# Side-chain preferences of a nanobody designed against IraP

A lone phenylalanine supplies the only aromatic ring in the site studied here, a mostly helical surface of the anti-adapter protein IraP from Enterobacterales. The rest is largely aliphatic side chains, glycines and acidic residues. Every structure was modelled, and every verdict on binding rests on a computed assessment of the interface, with nothing measured.

Target sequence: MLKPSVEASTEEKQLYGIKKAVIGLIEFVTTSLEQLGVDKLNEIVDPSLDELEVIIIELDKEASNYDDLNLRQALLLSRILISDIRQKNPEICAEGSRMLRRAQIL

Starting nanobody sequence: QVQLVESGGGLVQAGDSLRLSCAASGRTALIGEMGWFRQAPGKERERVASIERIGGSTDYADSVKGRFTISRDNAKRTLYLQMNTLKPEDTAVYYCAAETLIGETYWGQGTQVTVSS

Residues are numbered sequentially along each chain, without an antibody numbering scheme. In the starting model, the nanobody's CDR1 lay against IraP's Glu58, Leu59 and Glu62, CDR2 against Phe28, Pro47 and Ile55, and CDR3 against Gly17, Ile18 and Ile55. Framework Asn74 hydrogen-bonded to the target's Asp46 and Glu51. Each candidate carried one swap in the nanobody and was compared with the template, the best design up to that point.

## 1. Arg27Phe

Arg27, in the nanobody's CDR1, formed a salt bridge with the target's Glu62. Swapping it for phenylalanine brought a large predicted loss, and the template was kept. The candidate could not be placed reliably on IraP. A bulky, uncharged ring may be ill suited to this acidic edge, although the effects of shape and charge could not be separated.

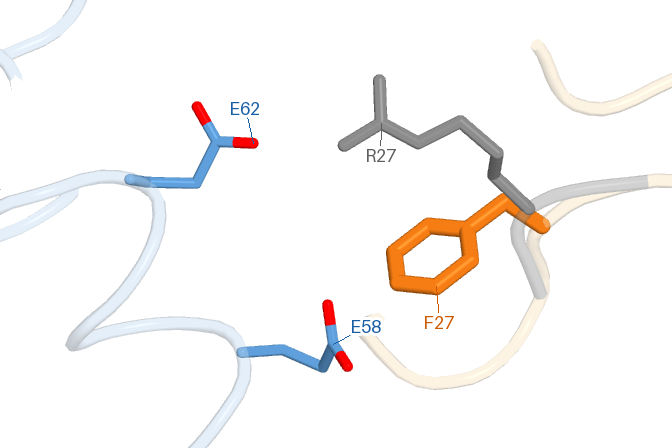
Arg27Phe beside Glu58 and Glu62, with the old side chain in gray, the new one in orange and target residues in blue. In every panel, a dashed line is a polar contact in that particular model; the description keeps to bonds found in a majority of the models.

## 2. Arg53Ser

In CDR2, Arg53 rested against IraP's Ile55. With serine in its place, computed binding stayed about level, so the template stood. Ser53 only grazed the target's Pro47. The binder's Leu101 gained contact with Ala21 and its Ile102 with Glu62, while Ala29 left Glu58. The long arginine side chain appeared dispensable.

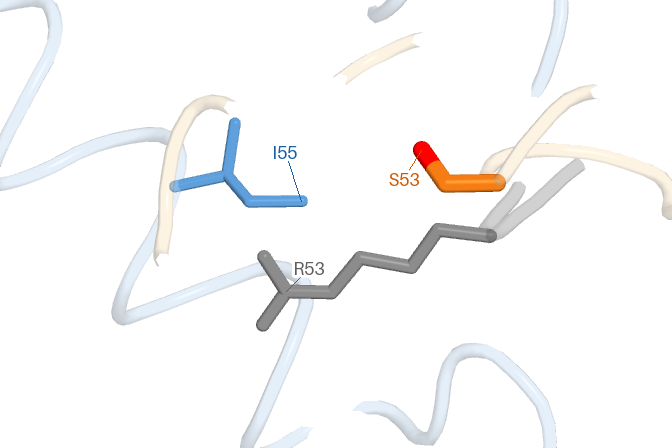
Arg53Ser near the target's Ile55.

## 3. Arg53Ile

The same arginine, lying on the target's Ile55, was next exchanged for isoleucine. This candidate was a better predicted binder and became the template. Ile53 merely brushed IraP's Pro47, while the binder's Ile102 picked up Glu62 and Ala29 lost Glu58. Serine had caused much the same changes, so the contacts did not explain the gain. The branched side chain may have helped to shape the loop.

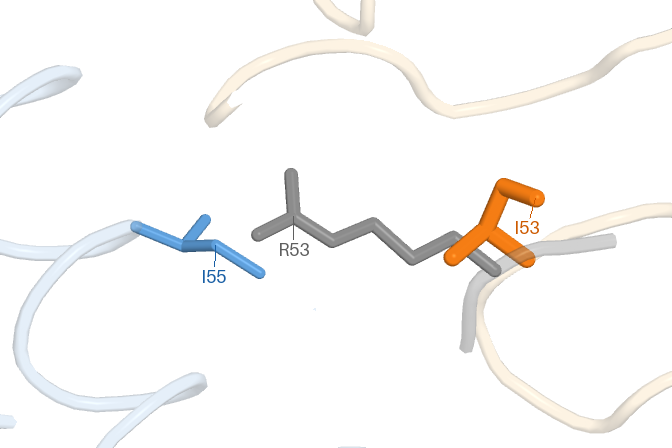
Arg53Ile with the target's Ile55.

## 4. Leu30Gly

Leu30 of CDR1 lay against the target's Glu58 and Leu59. Computed binding went down sharply when it became glycine, and the swap was dropped. No dependable binding arrangement emerged. Glycine removes the side chain and loosens the backbone, so the loop probably lost a hydrophobic anchor on Leu59.

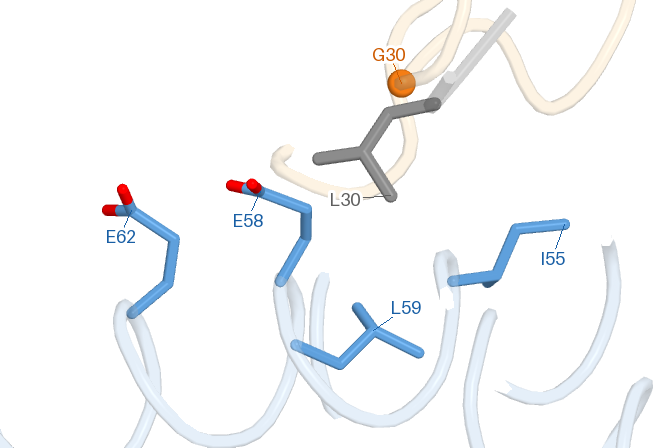
Leu30Gly among IraP's Ile55, Glu58, Leu59 and Glu62.

## 5. Ile54Val

The nanobody's Ile54, in CDR2, touched IraP's Phe28 and Pro47. Shortening it to valine made a far poorer predicted binder, leaving the template in place. The model no longer settled on a trustworthy complex. Valine is only one carbon smaller, which suggested that this hydrophobic contact needed the full reach of isoleucine.

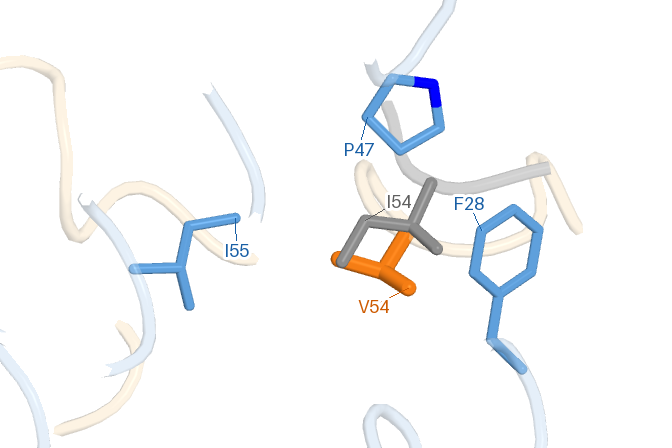
Ile54Val beside the target's Phe28, Pro47 and Ile55.

## 6. Ile102Asp

In CDR3, Ile102 was packed against the target's Ile18 and Glu62. Aspartate there produced a large predicted loss and was set aside. The candidate's position on IraP was uncertain. A carboxylate would plausibly be repelled by Glu62 while offering Ile18 little nonpolar surface.

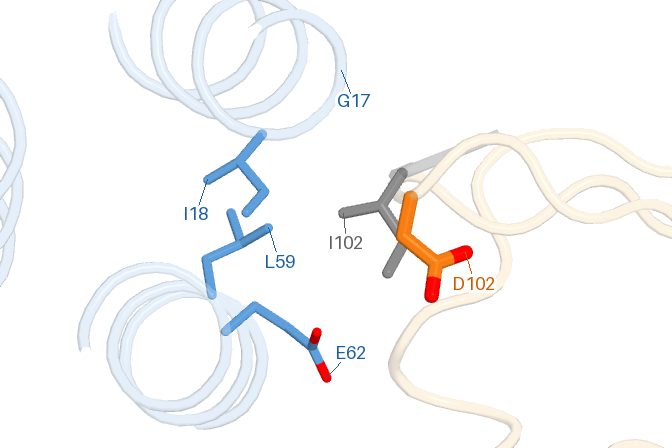
Ile102Asp, laid onto the earlier design's pose, with IraP's Gly17, Ile18, Leu59 and Glu62.

## 7. Gly55Ser

Gly55 of CDR2 made glancing contact with the target's Phe28 and Asp46. Changing it to serine lowered computed binding, and glycine was retained. Ser55 had no persistent partner on IraP. Glycine can adopt backbone angles that strain other residues, and the loop may have needed that freedom to present the neighbouring Ile54.

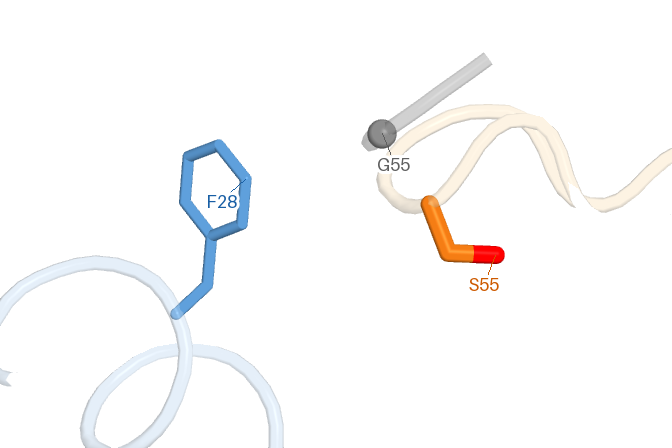
Gly55Ser near the target's Phe28.

## 8. Ile102Arg

Arginine was tried in place of the binder's Ile102, which sat on IraP's Ile18 and Glu62. The result was a steep predicted loss, so the template did not change. No convincing pose was found. Although arginine complements glutamate in charge, its long, polar-tipped side chain was probably a poor substitute for compact packing on Ile18.

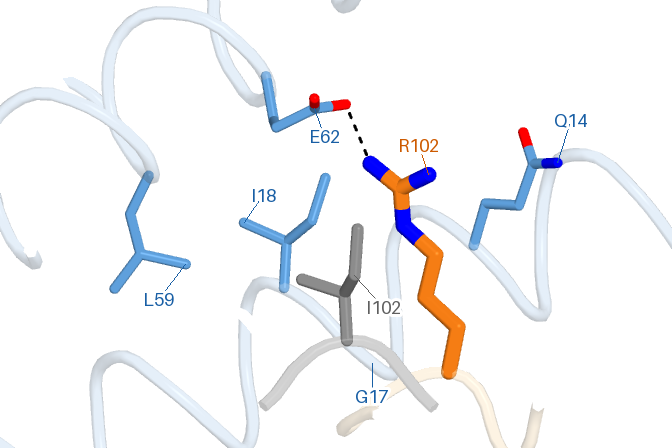
Ile102Arg with the target's Gln14, Gly17, Ile18, Leu59 and Glu62.

## 9. Leu30Trp

The binder's Leu30, in contact with the target's Glu58 and Leu59, was enlarged to tryptophan. This candidate was a much poorer predicted binder and went no further. Its docking could not be modelled with confidence. Taken with the glycine result, this suggested a space sized for leucine, which glycine left empty and an indole ring overfilled.

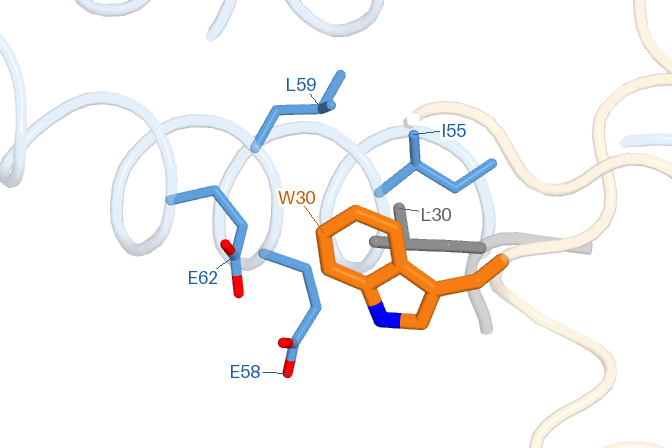
Leu30Trp among IraP's Ile55, Glu58, Leu59 and Glu62.

## 10. Leu101Tyr

Leu101 in CDR3 only skimmed the target's Gly17, Ala21 and Ile55. On its replacement by tyrosine, computed binding went up markedly, and the candidate became the template.

Tyr101 packed against IraP's Ala21 and Leu59, and the nanobody shifted on the target. Its Ala29 regained Glu58, Leu30 reached Glu62, and Ile54 gave up Pro47 while gaining Leu25. Small residues such as glycine and alanine leave a hollow on a helix face. The flat ring probably filled this space better than leucine had, helping the other loops to settle.

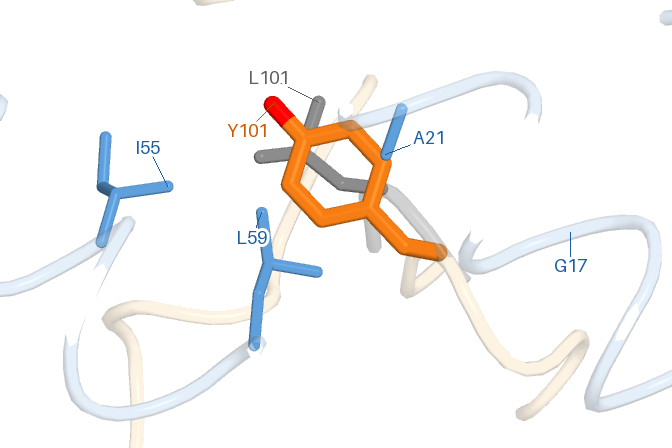
Leu101Tyr with the target's Gly17, Ala21, Ile55 and Leu59.

## 11. Gly55Asp

In the shifted pose, the binder's Gly55 lightly touched IraP's Phe28. A swap to aspartate gave a predicted loss and was not kept. Asp55 found no lasting contact, and the adjacent Ile54 lost its contact with the target's Leu52. As with serine, adding a side chain may have disturbed the loop without contributing an interaction.

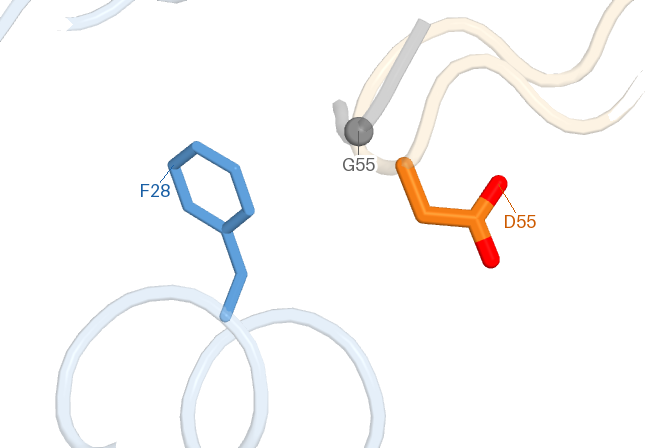
Gly55Asp near the target's Phe28.

## 12. Thr105Ser

Thr105, late in CDR3, had no regular contact with IraP. Serine left computed binding essentially unchanged, and the template was retained. Ser105 also stayed clear of the target, so the missing methyl group presumably had little role at the interface.

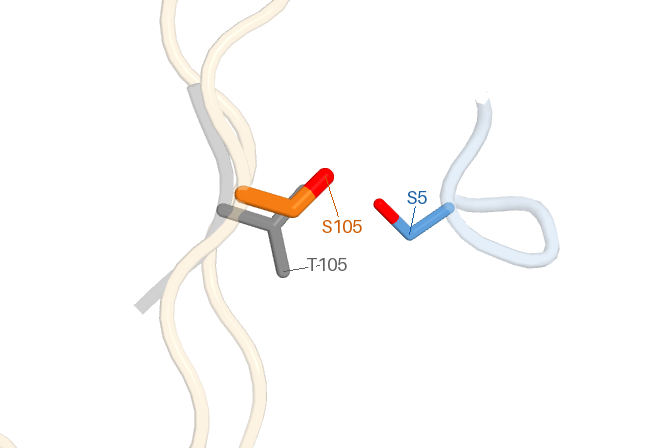
Thr105Ser with the target's Ser5.

## 13. Tyr101Lys

The binder's Tyr101, resting on IraP's Ala21 and Leu59, was changed to lysine. A large predicted loss followed, and tyrosine stayed. Lys101 reached the same target residues, but the binder's Ile54 came away from Leu25, Leu52 and Ile55. A flexible, charged chain probably could not seat the nanobody in this nonpolar hollow as a rigid ring did.

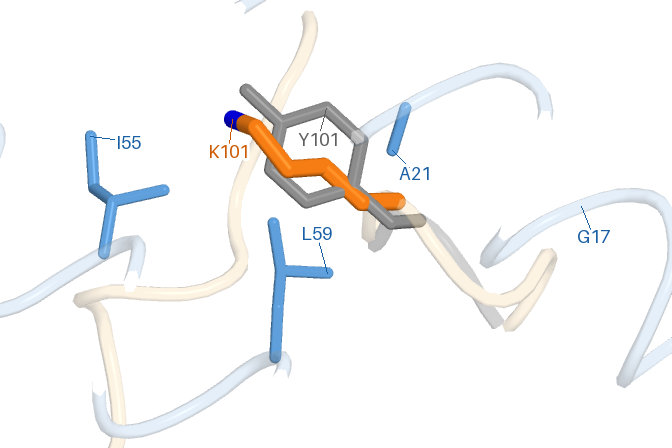
Tyr101Lys with the target's Gly17, Ala21, Ile55 and Leu59.

## 14. Ile102Phe

Ile102 of CDR3, still against the target's Ile18 and Glu62, was swapped for phenylalanine. Computed binding fell a long way, and the candidate was discarded. Phe102 kept those partners and added IraP's Gln14, but the binder's Tyr101 lost Leu59. The larger side chain may have displaced its neighbour, suggesting that shape mattered here as well as hydrophobicity.

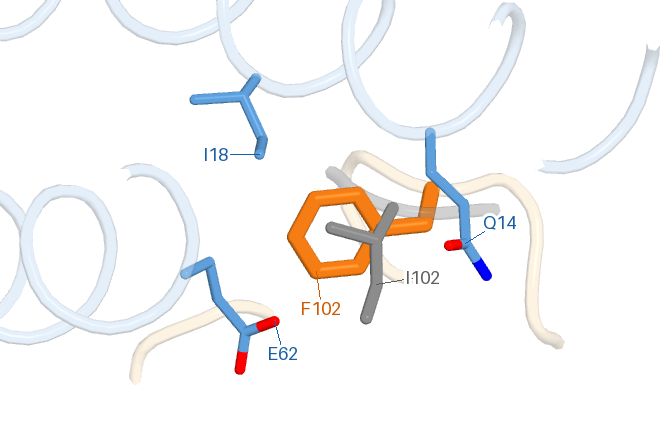
Ile102Phe beside IraP's Gln14, Ile18 and Glu62.

## 15. Gly55Glu

Glutamate was substituted for the binder's Gly55, which lay at the fringe of the target's Phe28. It made a far poorer predicted binder, so the template held. Glu55 just grazed IraP's Gly24, and the binder's Ile54 again lost Leu52. Serine, aspartate and glutamate had all fared worse than glycine, consistent with a tight or conformationally demanding position.

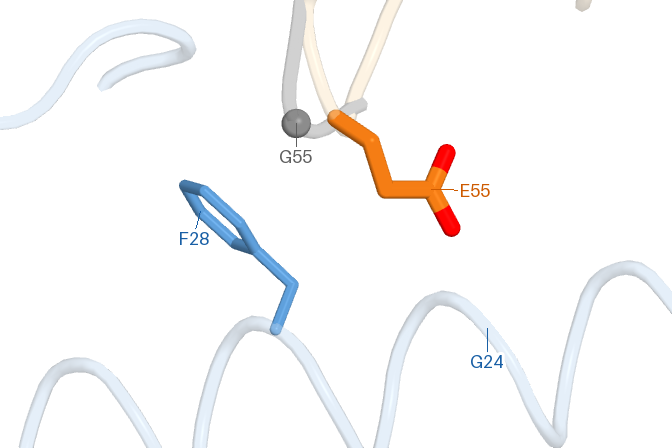
Gly55Glu near the target's Gly24 and Phe28.

## 16. Glu104Gln

Glu104 in CDR3 had no consistent partner on IraP. Its conversion to glutamine brought neither a predicted gain nor a loss of any note, and it was not adopted. Gln104 likewise made no stable contact. The charge was probably too far from the target's acidic residues to matter.

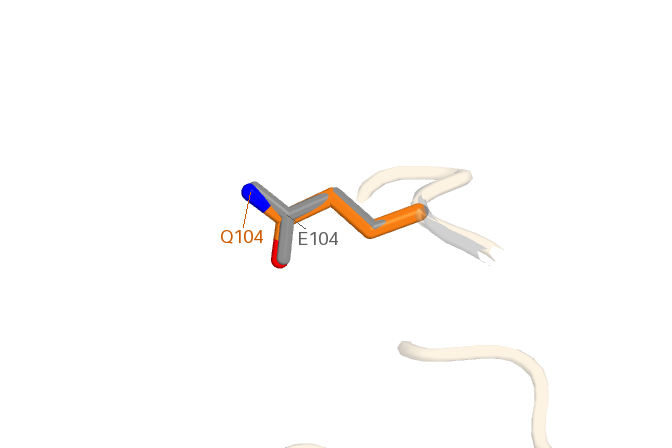
Glu104Gln, with no target residue close enough to be drawn.

## 17. Ile102Arg on the Tyr101 template

Arginine was again put in place of the binder's Ile102, which touched IraP's Ile18 and Glu62. Computed binding went down, less steeply than on the earlier template, and isoleucine was kept. Arg102 lay along the target's Gln14 and Glu62, hydrogen-bonding to the first and forming a salt bridge with the second. It no longer touched Ile18, however, and the binder's Ile54 lost Leu52. The polar bonds apparently did not repay the lost hydrophobic packing.

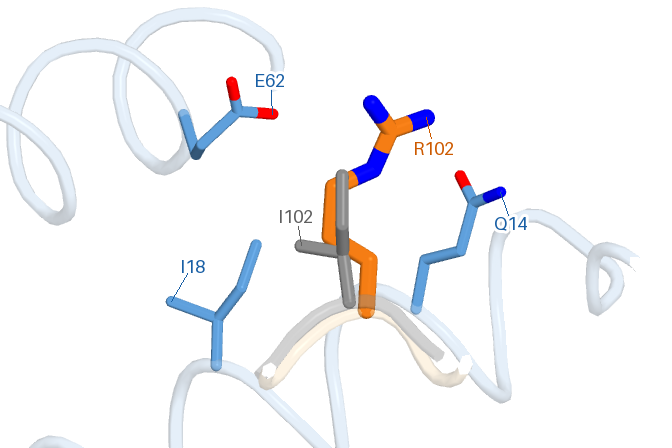
Ile102Arg beside the target's Gln14, Ile18 and Glu62.

## 18. Tyr101His

Histidine replaced the binder's Tyr101, which was seated on the target's Ala21 and Leu59. The candidate was a comparable predicted binder, and the template remained. His101 preserved both contacts, while the binder's Ile54 lost Leu52, so losing that contact was not necessarily costly. Since histidine matched tyrosine and both leucine and lysine fell well short, a flat ring seemed to matter more than the hydroxyl group.

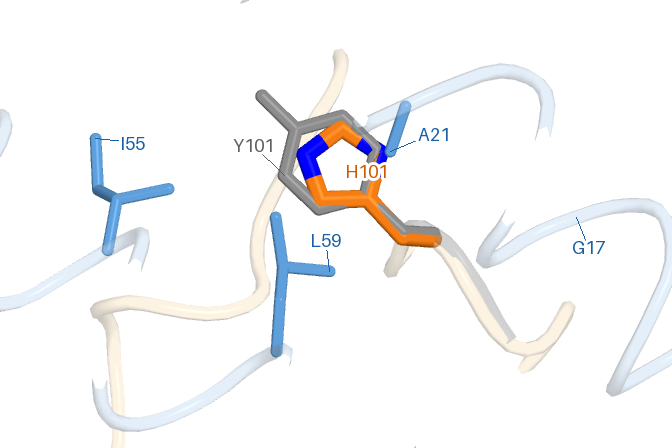
Tyr101His with IraP's Gly17, Ala21, Ile55 and Leu59.

## 19. Arg27Lys

By this stage, Arg27 of CDR1 formed its salt bridge with the target's Glu58. Lysine in its place barely moved computed binding, and arginine was retained. Lys27 had no enduring contact with IraP, so a fixed salt bridge appeared unnecessary on this template. Set against the earlier phenylalanine result, this suggested that a flexible, positive side chain near the acidic edge was enough.

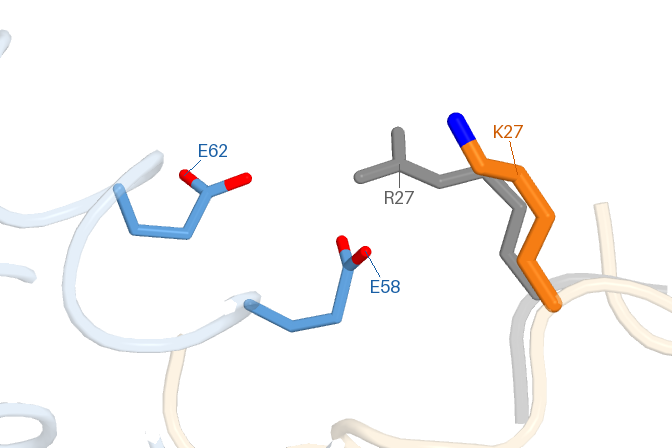
Arg27Lys near the target's Glu58 and Glu62.

## The final design and what IraP asks of a binder

The best design combined Arg53Ile + Leu101Tyr. It was a far better predicted binder than the starting nanobody, and its interface was modelled with confidence.

Final nanobody sequence: QVQLVESGGGLVQAGDSLRLSCAASGRTALIGEMGWFRQAPGKERERVASIEIIGGSTDYADSVKGRFTISRDNAKRTLYLQMNTLKPEDTAVYYCAAETYIGETYWGQGTQVTVSS

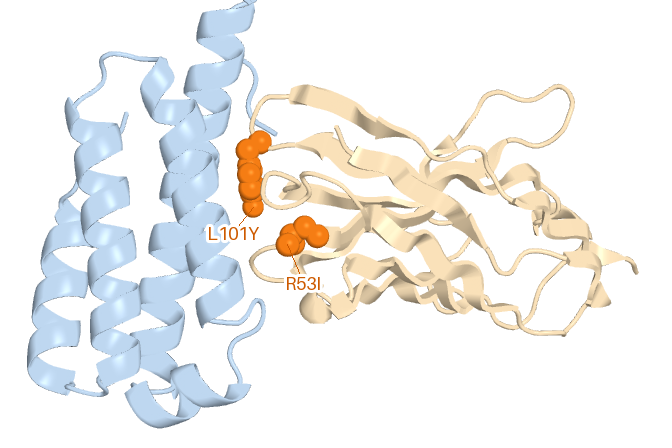
The whole final complex, with IraP in pale blue, the nanobody in pale orange and the side chains that differ from the start as orange spheres.

The predictions favored closely fitted nonpolar packing from all three loops. Binder position 101 called for a flat ring, tyrosine or histidine, over IraP's Ala21 and Leu59. Position 102 did best with isoleucine against Ile18 and Glu62, and position 30 with leucine against Glu58, Leu59 and Glu62. Position 54 favored isoleucine, which finally lay among the target's Leu25, Phe28, Leu52 and Ile55. On either side of it, the models preferred isoleucine at 53 and glycine at 55.

At the rim, arginine or lysine suited binder position 27, while conservative swaps at 104 and 105 made little predicted difference. The other final contacts went untested: the binder's Ala29 on Glu58, Glu99 on Met1, and hydrogen bonds from Asn74 to Asp46 and from the Ala75 backbone to Glu51.

The predictions argued against shrinking the binder's anchors at 30 and 54, placing bulky aromatics at 27, 30 or 102, adding a polar side chain at 55, and introducing charged residues at 101 or 102, even where a new salt bridge could form.